The target is an HTH arsR-type domain-containing protein from Streptosporangiales.

Target sequence: MKDDEPYLLDDPDRLKALAHPMRRAMLTHLNVHGPATSTTLGELLGAKTGTTSYHLRQLEKYGFIEEIPERSTGRERWWRRAKVPRDLRLPTPDQVAPEDRAVLEEFHRVGYEEDRALFERFPAAYRADPGWARGSRGLARMTREELDAFYEEYIALLLRYSRPADEAPPDARPVHVRLFTLPADES

Starting nanobody, numbered sequentially along the chain: DVQLVESGGGLVQPGGSLRLSCAASGFTDRQYALGWFRQAPGKEREFIGAIDVLMDDTYYADSEQGRFTISRDNSKNTLYLQMNSLRPEDTAVYYCAKLKYRDYMFDSPEDYDYWGQGTLVTVSS

Folding the sequences together gives this model.
Amino acid sequence: MKDDEPYLLDDPDRLKALAHPMRRAMLTHLNVHGPATSTTLGELLGAKTGTTSYHLRQLEKYGFIEEIPERSTGRERWWRRAKVPRDLRLPTPDQVAPEDRAVLEEFHRVGYEEDRALFERFPAAYRADPGWARGSRGLARMTREELDAFYEEYIALLLRYSRPADEAPPDARPVHVRLFTLPADES
Amino acid sequence: DVQLVESGGGLVQPGGSLRLSCAASGFTDRQYALGWFRQAPGKEREFIGAIDVLMDDTYYADSEQGRFTISRDNSKNTLYLQMNSLRPEDTAVYYCAKLKYRDYMFDSPEDYDYWGQGTLVTVSS
């Protein structure tokens, strides 16, 4: 199936759509909590209806969300995450045009702030429920080729559990997972 | 420094048309948005609409009824407000403004950090 292959997100318009904190927060909410109304997503932003509608329109235009018309009765519009490739990869700066590198940098800056906020929650979450909040510390010694293979094995492992809520066991919870590696011999 | 300079205001008869310009300078990238506001005497600033320069797309106030169109000339970095079917109630000082990037609202004047000096539009017979 085409969805089994890594998909490189190098379309500058799709990168621009995700290089914005409000749109990233909306997507995270939809990923974690499932479908939501325009009202719920606007409250997430602290936003008036018009600004909320603008950001939702951008996400819909570039294929990241879709309206649920059978649930959008009356004045409430319902949104869900659109189906996207499960193995979504980000380009390196070399893989985008020079004029798009600033957009890629902003995409990453928003992501790094999200990761920092998530990690700062970890100590309290671990104290409250070490069964669900887990961490690991380690030092590995790898060639670059070995690191590339390790990374692909990690992604494959993660993808076994990247299923929609309606395909998961009823007692499954959404779990944030992050992997970082850094050379340990640099200042 | 960011600078915004409005022009094109003046006296126009009811039912007439007018195009306002906003010359924008001092930007180092395209990650910003520009808005049009107006302020009638004794009233608060009213949001008209905005353009997201990066996404090249526009948003208009809910109260807007299709008489005004926002556009931009990328080659001149100039924002336009085309106003048609003008009425005496449209008499106001019209402002171009720059939205703070991220987490800020298009329709909240306090979320804009640079403002032009304004251009007066008077609609009178």

All structures and binding effects here are computed rather than measured, so they may be mistaken.

## Round 1: Pro106

Q: Up, down or flat: where does predicted binding go with phenylalanine 106 to proline, in the binder's CDR3?

A: Down. Phe106 rests against the target's Tyr54, whereas the proline variant has no reliably modelled binding position. Proline removes the aromatic ring and restricts the backbone, and either could matter. The starting design remains the reference, the best so far.

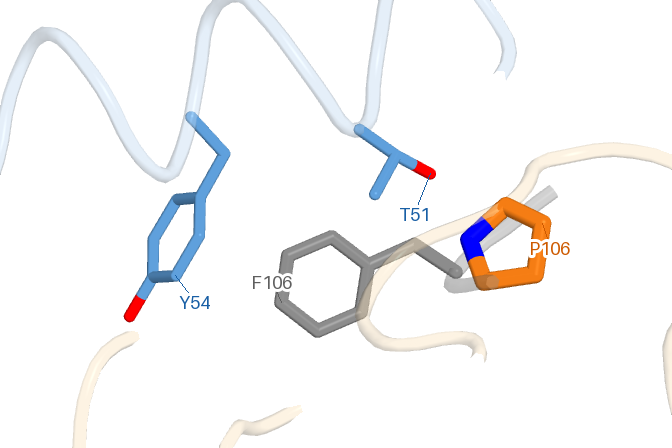
Phenylalanine 106 to proline, with the old side chain in gray, the new one in orange and target Thr51 and Tyr54 in blue. Here and below, any dashes link polar atoms that lie close in one sampled model; some don't hold up in repeat predictions, and the text doesn't count them.

## Round 2: Val106

Q: Gain, loss or no change from phenylalanine 106 to valine?

A: A predicted loss. Again, no convincing complex emerges. Valine is hydrophobic but short, and may fill too little of the space beside target Tyr54. Phe106 stays.

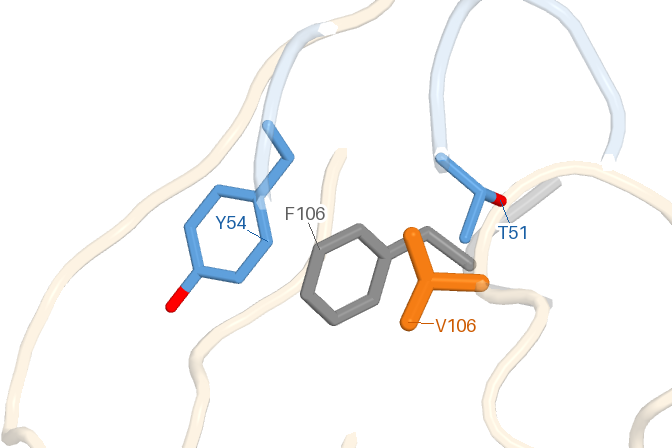
Phenylalanine 106 to valine, beside target Thr51 and Tyr54.

## Round 3: Trp54

Q: Is binding gained or reduced with leucine 54 to tryptophan, in CDR2?

A: Gained, in the prediction. Leucine touches only target Lys16. Tryptophan keeps that contact, hydrogen bonds to the lysine's backbone and reaches target Ala19, Val103 and Glu106. Its broad ring probably helps by bridging these helical segments.

In CDR1, binder Arg30 gains contact with target Ala102 and a salt bridge to Glu105, while binder Gln31 hydrogen bonds to target Glu106. This variant becomes the reference.

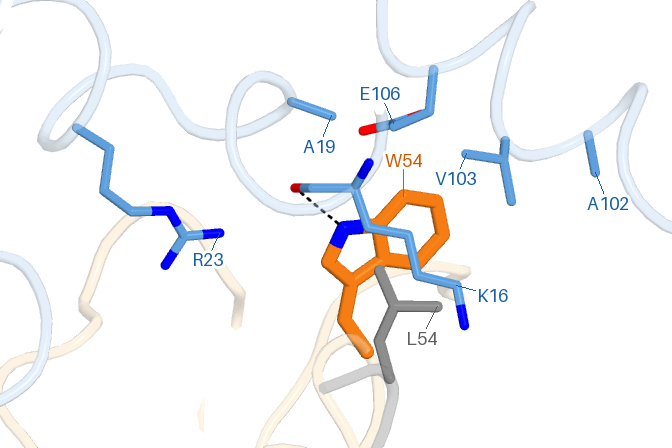
Leucine 54 to tryptophan, among target Lys16, Ala19, Val103 and Glu106.

## Round 4: Ile106

Q: Does phenylalanine 106 to isoleucine send modelled binding up, down or leave it flat?

A: Flat. Isoleucine gives up the packing against target Tyr54, but its backbone hydrogen bonds to target Thr51. Binder Tyr104 and Asp107 add hydrogen bonds to target His55 and Gly50, respectively, and binder Met105 meets target Met22. These contacts may offset the missing ring. The reference keeps Phe106.

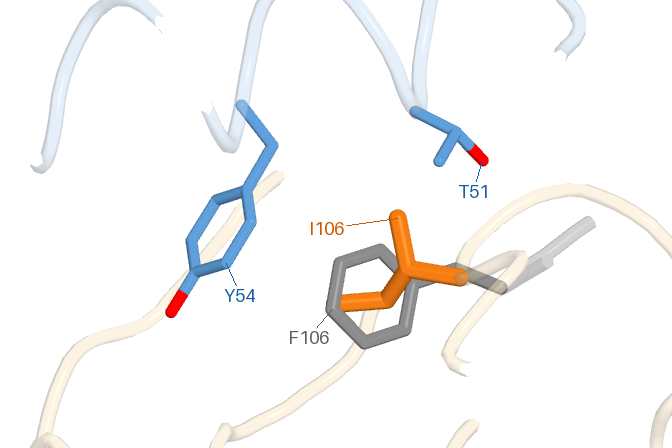
Phenylalanine 106 to isoleucine, near target Thr51 and Tyr54.

## Round 5: Met54

Q: Is tryptophan 54 to methionine a gain, a loss or no change?

A: A computed loss. Methionine still reaches target Lys16 and Glu106, but misses Ala19 and Val103 and has no ring NH to offer the Lys16 backbone. Hydrogen bonds from binder Gln31 to target Glu106 and binder Ser108 to target Lys48 also disappear. A flexible hydrophobic chain seems a poor stand-in for the ring, and Trp54 stays.

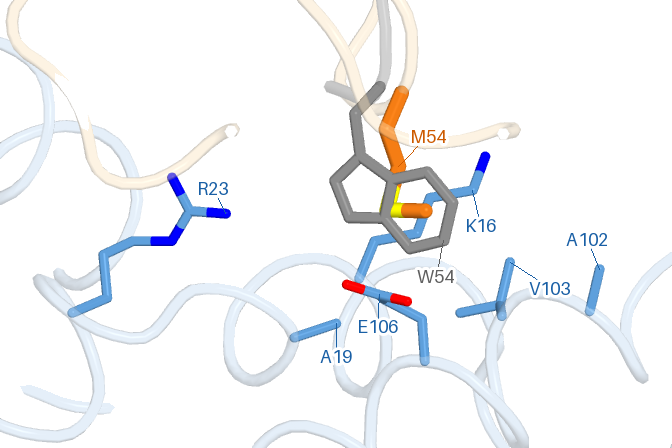
Tryptophan 54 to methionine, with target Lys16, Ala19, Val103 and Glu106.

## Round 6: Arg105

Q: Is predicted binding gained or reduced with methionine 105 to arginine, in CDR3?

A: Neither; it's about the same. Methionine lies against target Ala47 and Thr51, while arginine only grazes Gly46 and Thr51. A new hydrogen bond from binder Tyr59 to the backbone of target Thr51 may compensate. The reference keeps Met105.

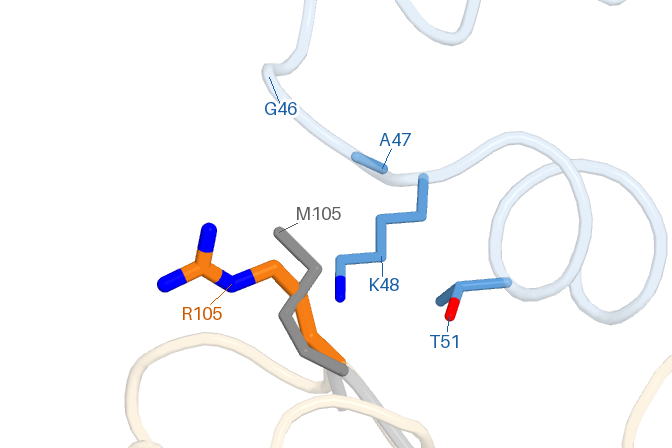
Methionine 105 to arginine, beside target Gly46, Ala47 and Thr51.

## Round 7: Thr52

Q: Up, down or flat for aspartate 52 to threonine, in CDR2?

A: Sharply down, by prediction. Asp52 both touches and hydrogen bonds to target Tyr54, and the threonine variant cannot be placed on the target with confidence. A carboxylate is a good partner for a tyrosine hydroxyl, and neutral, branched threonine probably cannot reproduce the pairing. Asp52 stays.

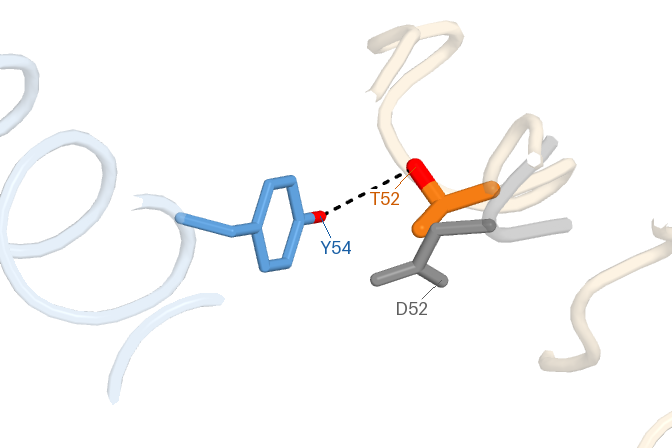
Aspartate 52 to threonine, next to target Tyr54.

## Round 8: Val105

Q: Gain, loss or no change from methionine 105 to valine?

A: Essentially no predicted change. Valine trades methionine's contacts with target Ala47 and Thr51 for packing against Lys48. Together with the arginine result, this suggests a tolerant position. Met105 carries forward.

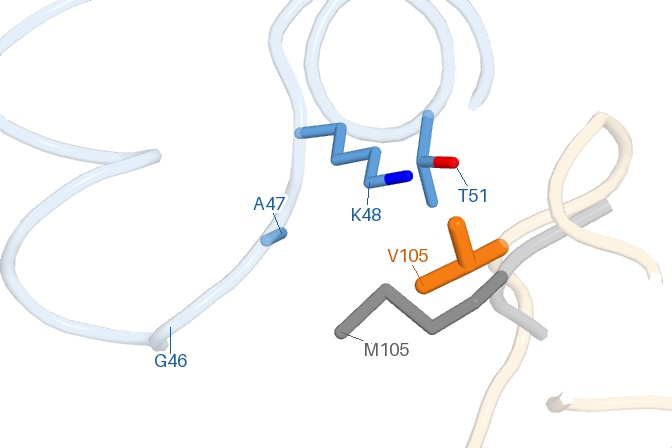
Methionine 105 to valine, near target Ala47, Lys48 and Thr51.

## Round 9: Glu55

Q: Is binding gained or reduced with methionine 55 to glutamate, in CDR2?

A: Greatly reduced, in the prediction. Met55 nestles among target Lys16, Ala17, Arg23, Gln58 and Tyr62, while glutamate yields no dependable bound structure. Despite the positive residues nearby, the site seems to need nonpolar packing, and burying a carboxylate may cost more than those charges repay. Met55 stays.

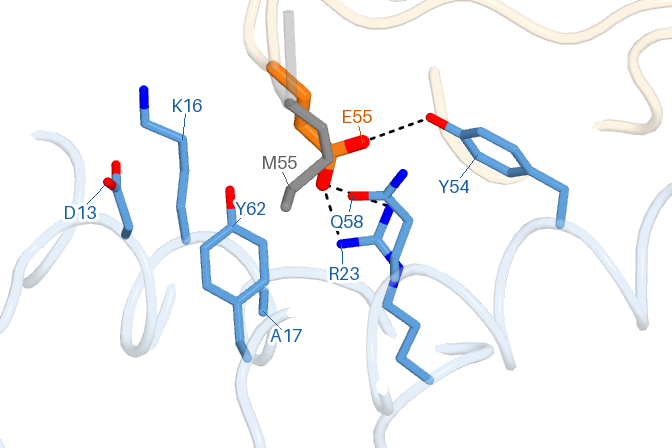
Methionine 55 to glutamate, among target Lys16, Ala17, Arg23, Gln58 and Tyr62.

## Round 10: Leu59

Q: Up, down or flat: how does computed binding respond to tyrosine 59 to leucine, in CDR2?

A: Up. Leucine lets go of target Gly50 but stays against Tyr54. Binder Asp57 now also meets target Tyr54, binder Met105 reaches target Met22, and the backbone of binder Phe106 hydrogen bonds to target Thr51. The smaller side chain may let neighboring residues settle closer, although binder Ser108 loses its hydrogen bond to target Lys48. Leu59 joins Trp54 in the reference.

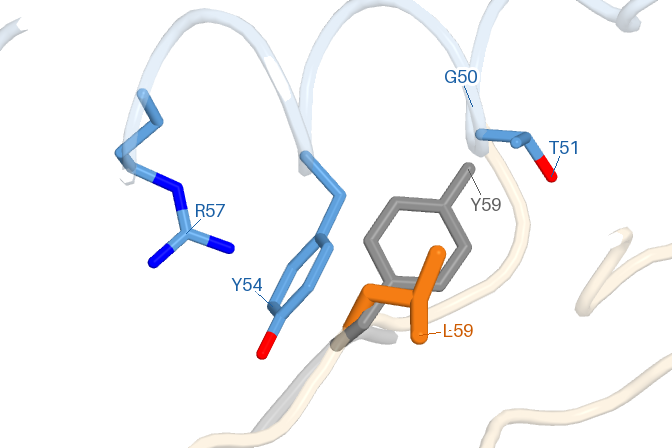
Tyrosine 59 to leucine, beside target Gly50, Thr51 and Tyr54.

## Round 11: Asn104

Q: Does tyrosine 104 to asparagine, in CDR3, bring a gain, a loss or no change?

A: No appreciable change is predicted. Tyrosine leans on target His20 and His55. Asparagine loses the latter contact but keeps His20 and adds a hydrogen bond to it, apparently an even trade. The reference keeps Tyr104.

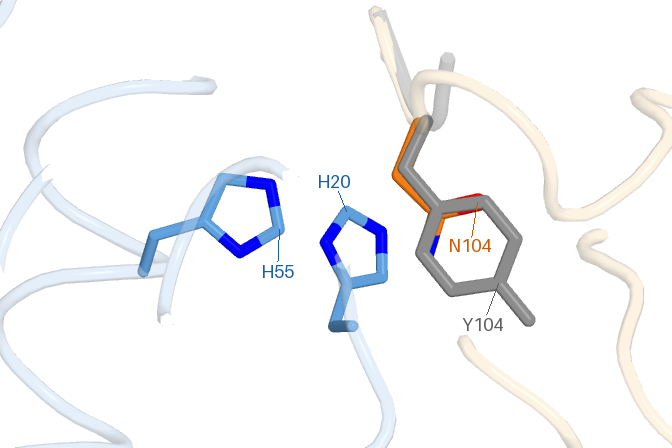
Tyrosine 104 to asparagine, with target His20 and His55.

## Round 12: Glu101

Q: Is modelled binding gained or reduced with tyrosine 101 to glutamate, in CDR3?

A: Gained. Tyrosine touches and hydrogen bonds to target Arg109, while glutamate makes no lasting target contact, so the benefit is probably indirect. Binder Arg102 now lies against target Glu106 and forms a salt bridge with it, and binder Trp54 adds a hydrogen bond from its own backbone to target Lys16. Binder Phe106 loses packing against target Thr51. Glu101 enters the reference.

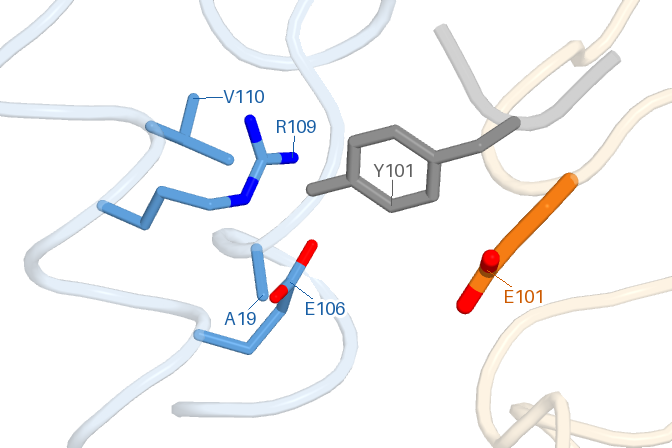
Tyrosine 101 to glutamate, near target Glu106 and Arg109.

## Round 13: Gln59

Q: Up, down or flat with leucine 59 to glutamine?

A: Down, as computed. Both side chains touch target Tyr54, but with glutamine, binder Trp54, Phe106 and Asp107 lose hydrogen bonds to target Lys16, Thr51 and Gly50, respectively. A polar amide may sit less well against the ring than compact, nonpolar leucine, unsettling contacts farther away. Leu59 stays.

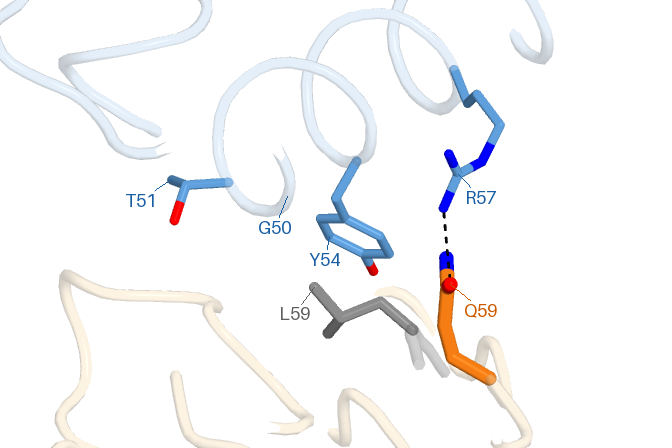
Leucine 59 to glutamine, beside target Gly50, Thr51 and Tyr54.

## Round 14: Ser109

Q: Gain, loss or no change from proline 109 to serine, in CDR3?

A: No real change in predicted binding. Proline only brushes target Lys48, and serine has no consistent partner, so this position probably contributes little. The backbone of binder Trp54 loses its hydrogen bond to target Lys16 without evident cost. The reference keeps Pro109.

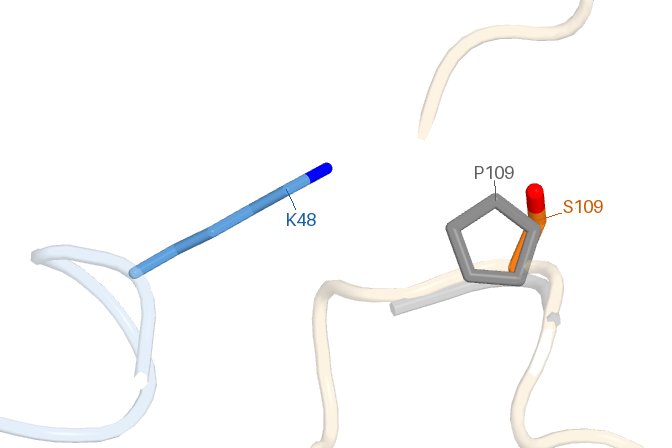
Proline 109 to serine, with target Lys48.

## Round 15: Leu54

Q: Is binding gained or reduced with tryptophan 54 to leucine, which restores the starting residue?

A: Reduced, by prediction. Leucine still touches target Lys16 but loses the hydrogen bonding to it, along with the reach to Ala19, Val103 and Glu106. Binder Gln31 no longer bonds to target Glu106, and binder Met55 parts from target Arg23. Tryptophan's advantage holds alongside Leu59 and Glu101, so it stays.

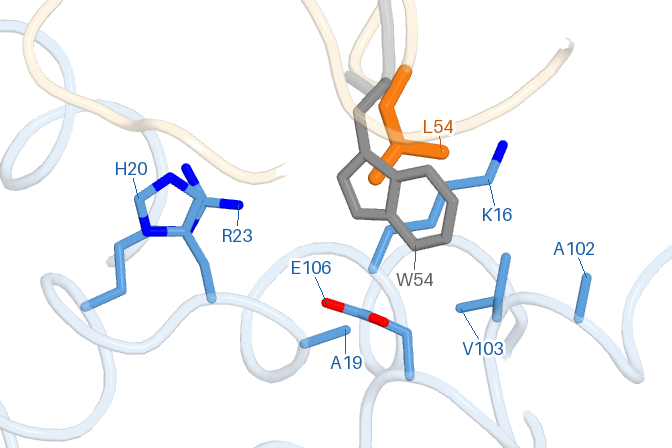
Tryptophan 54 to leucine, among target Lys16, Ala19, Val103 and Glu106.

## Round 16: Pro108

Q: Up, down or flat: where does predicted binding go with serine 108 to proline, in CDR3?

A: Far down. Both residues merely skim target Lys48, so the local contact doesn't explain the drop. Farther off, binder Arg102 loses its packing and salt bridge with target Glu106, and the backbone of binder Trp54 loses its bond to target Lys16. Proline may force CDR3 into a less suitable shape. Ser108 stays.

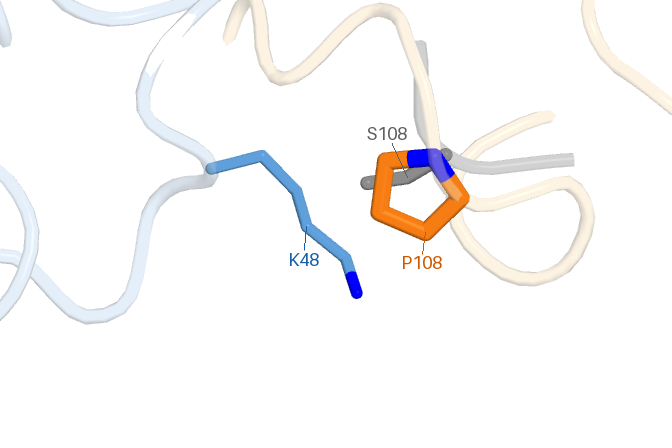
Serine 108 to proline, near target Lys48.

## The top-ranked design

The best variant combines leucine 54 to tryptophan, tyrosine 59 to leucine and tyrosine 101 to glutamate. Its predicted binding is far better than the starting design's, and its interface is modelled with confidence.

Final sequence: DVQLVESGGGLVQPGGSLRLSCAASGFTDRQYALGWFRQAPGKEREFIGAIDVWMDDTLYADSEQGRFTISRDNSKNTLYLQMNSLRPEDTAVYYCAKLKERDYMFDSPEDYDYWGQGTLVTVSS

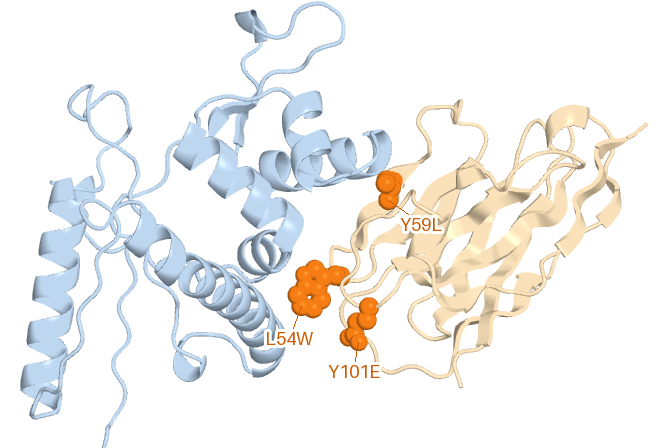
The final complex, with the target in pale blue, the binder in pale orange and side chains that differ from the start as orange spheres.

## What this target wants

In the binder's CDR2, the predictions favor a large aromatic hydrogen bond donor at 54, spanning target Lys16, Ala19, Val103 and Glu106, with nonpolar Met55 beside it. Around target Tyr54, they favor the binder's Asp52 carboxylate and a compact hydrophobic side chain at 59. Binder Asp57, never varied here, forms salt bridges with target Arg57 and Lys61.

In CDR3, they favor a sizeable hydrophobic residue at 106, phenylalanine or isoleucine. They also favor glutamate over tyrosine at 101, possibly because it helps binder Arg102 pair with target Glu106. Binder Asp107, also unvaried, hydrogen bonds to target Lys48, Gly50 and Thr51. Binder positions 104, 105 and 109 tolerate the substitutions tried.

The largest predicted penalties come from threonine at binder position 52, glutamate at 55 and proline at 108. The predictions also argue against leucine or methionine at 54, glutamine at 59, and proline or valine at 106.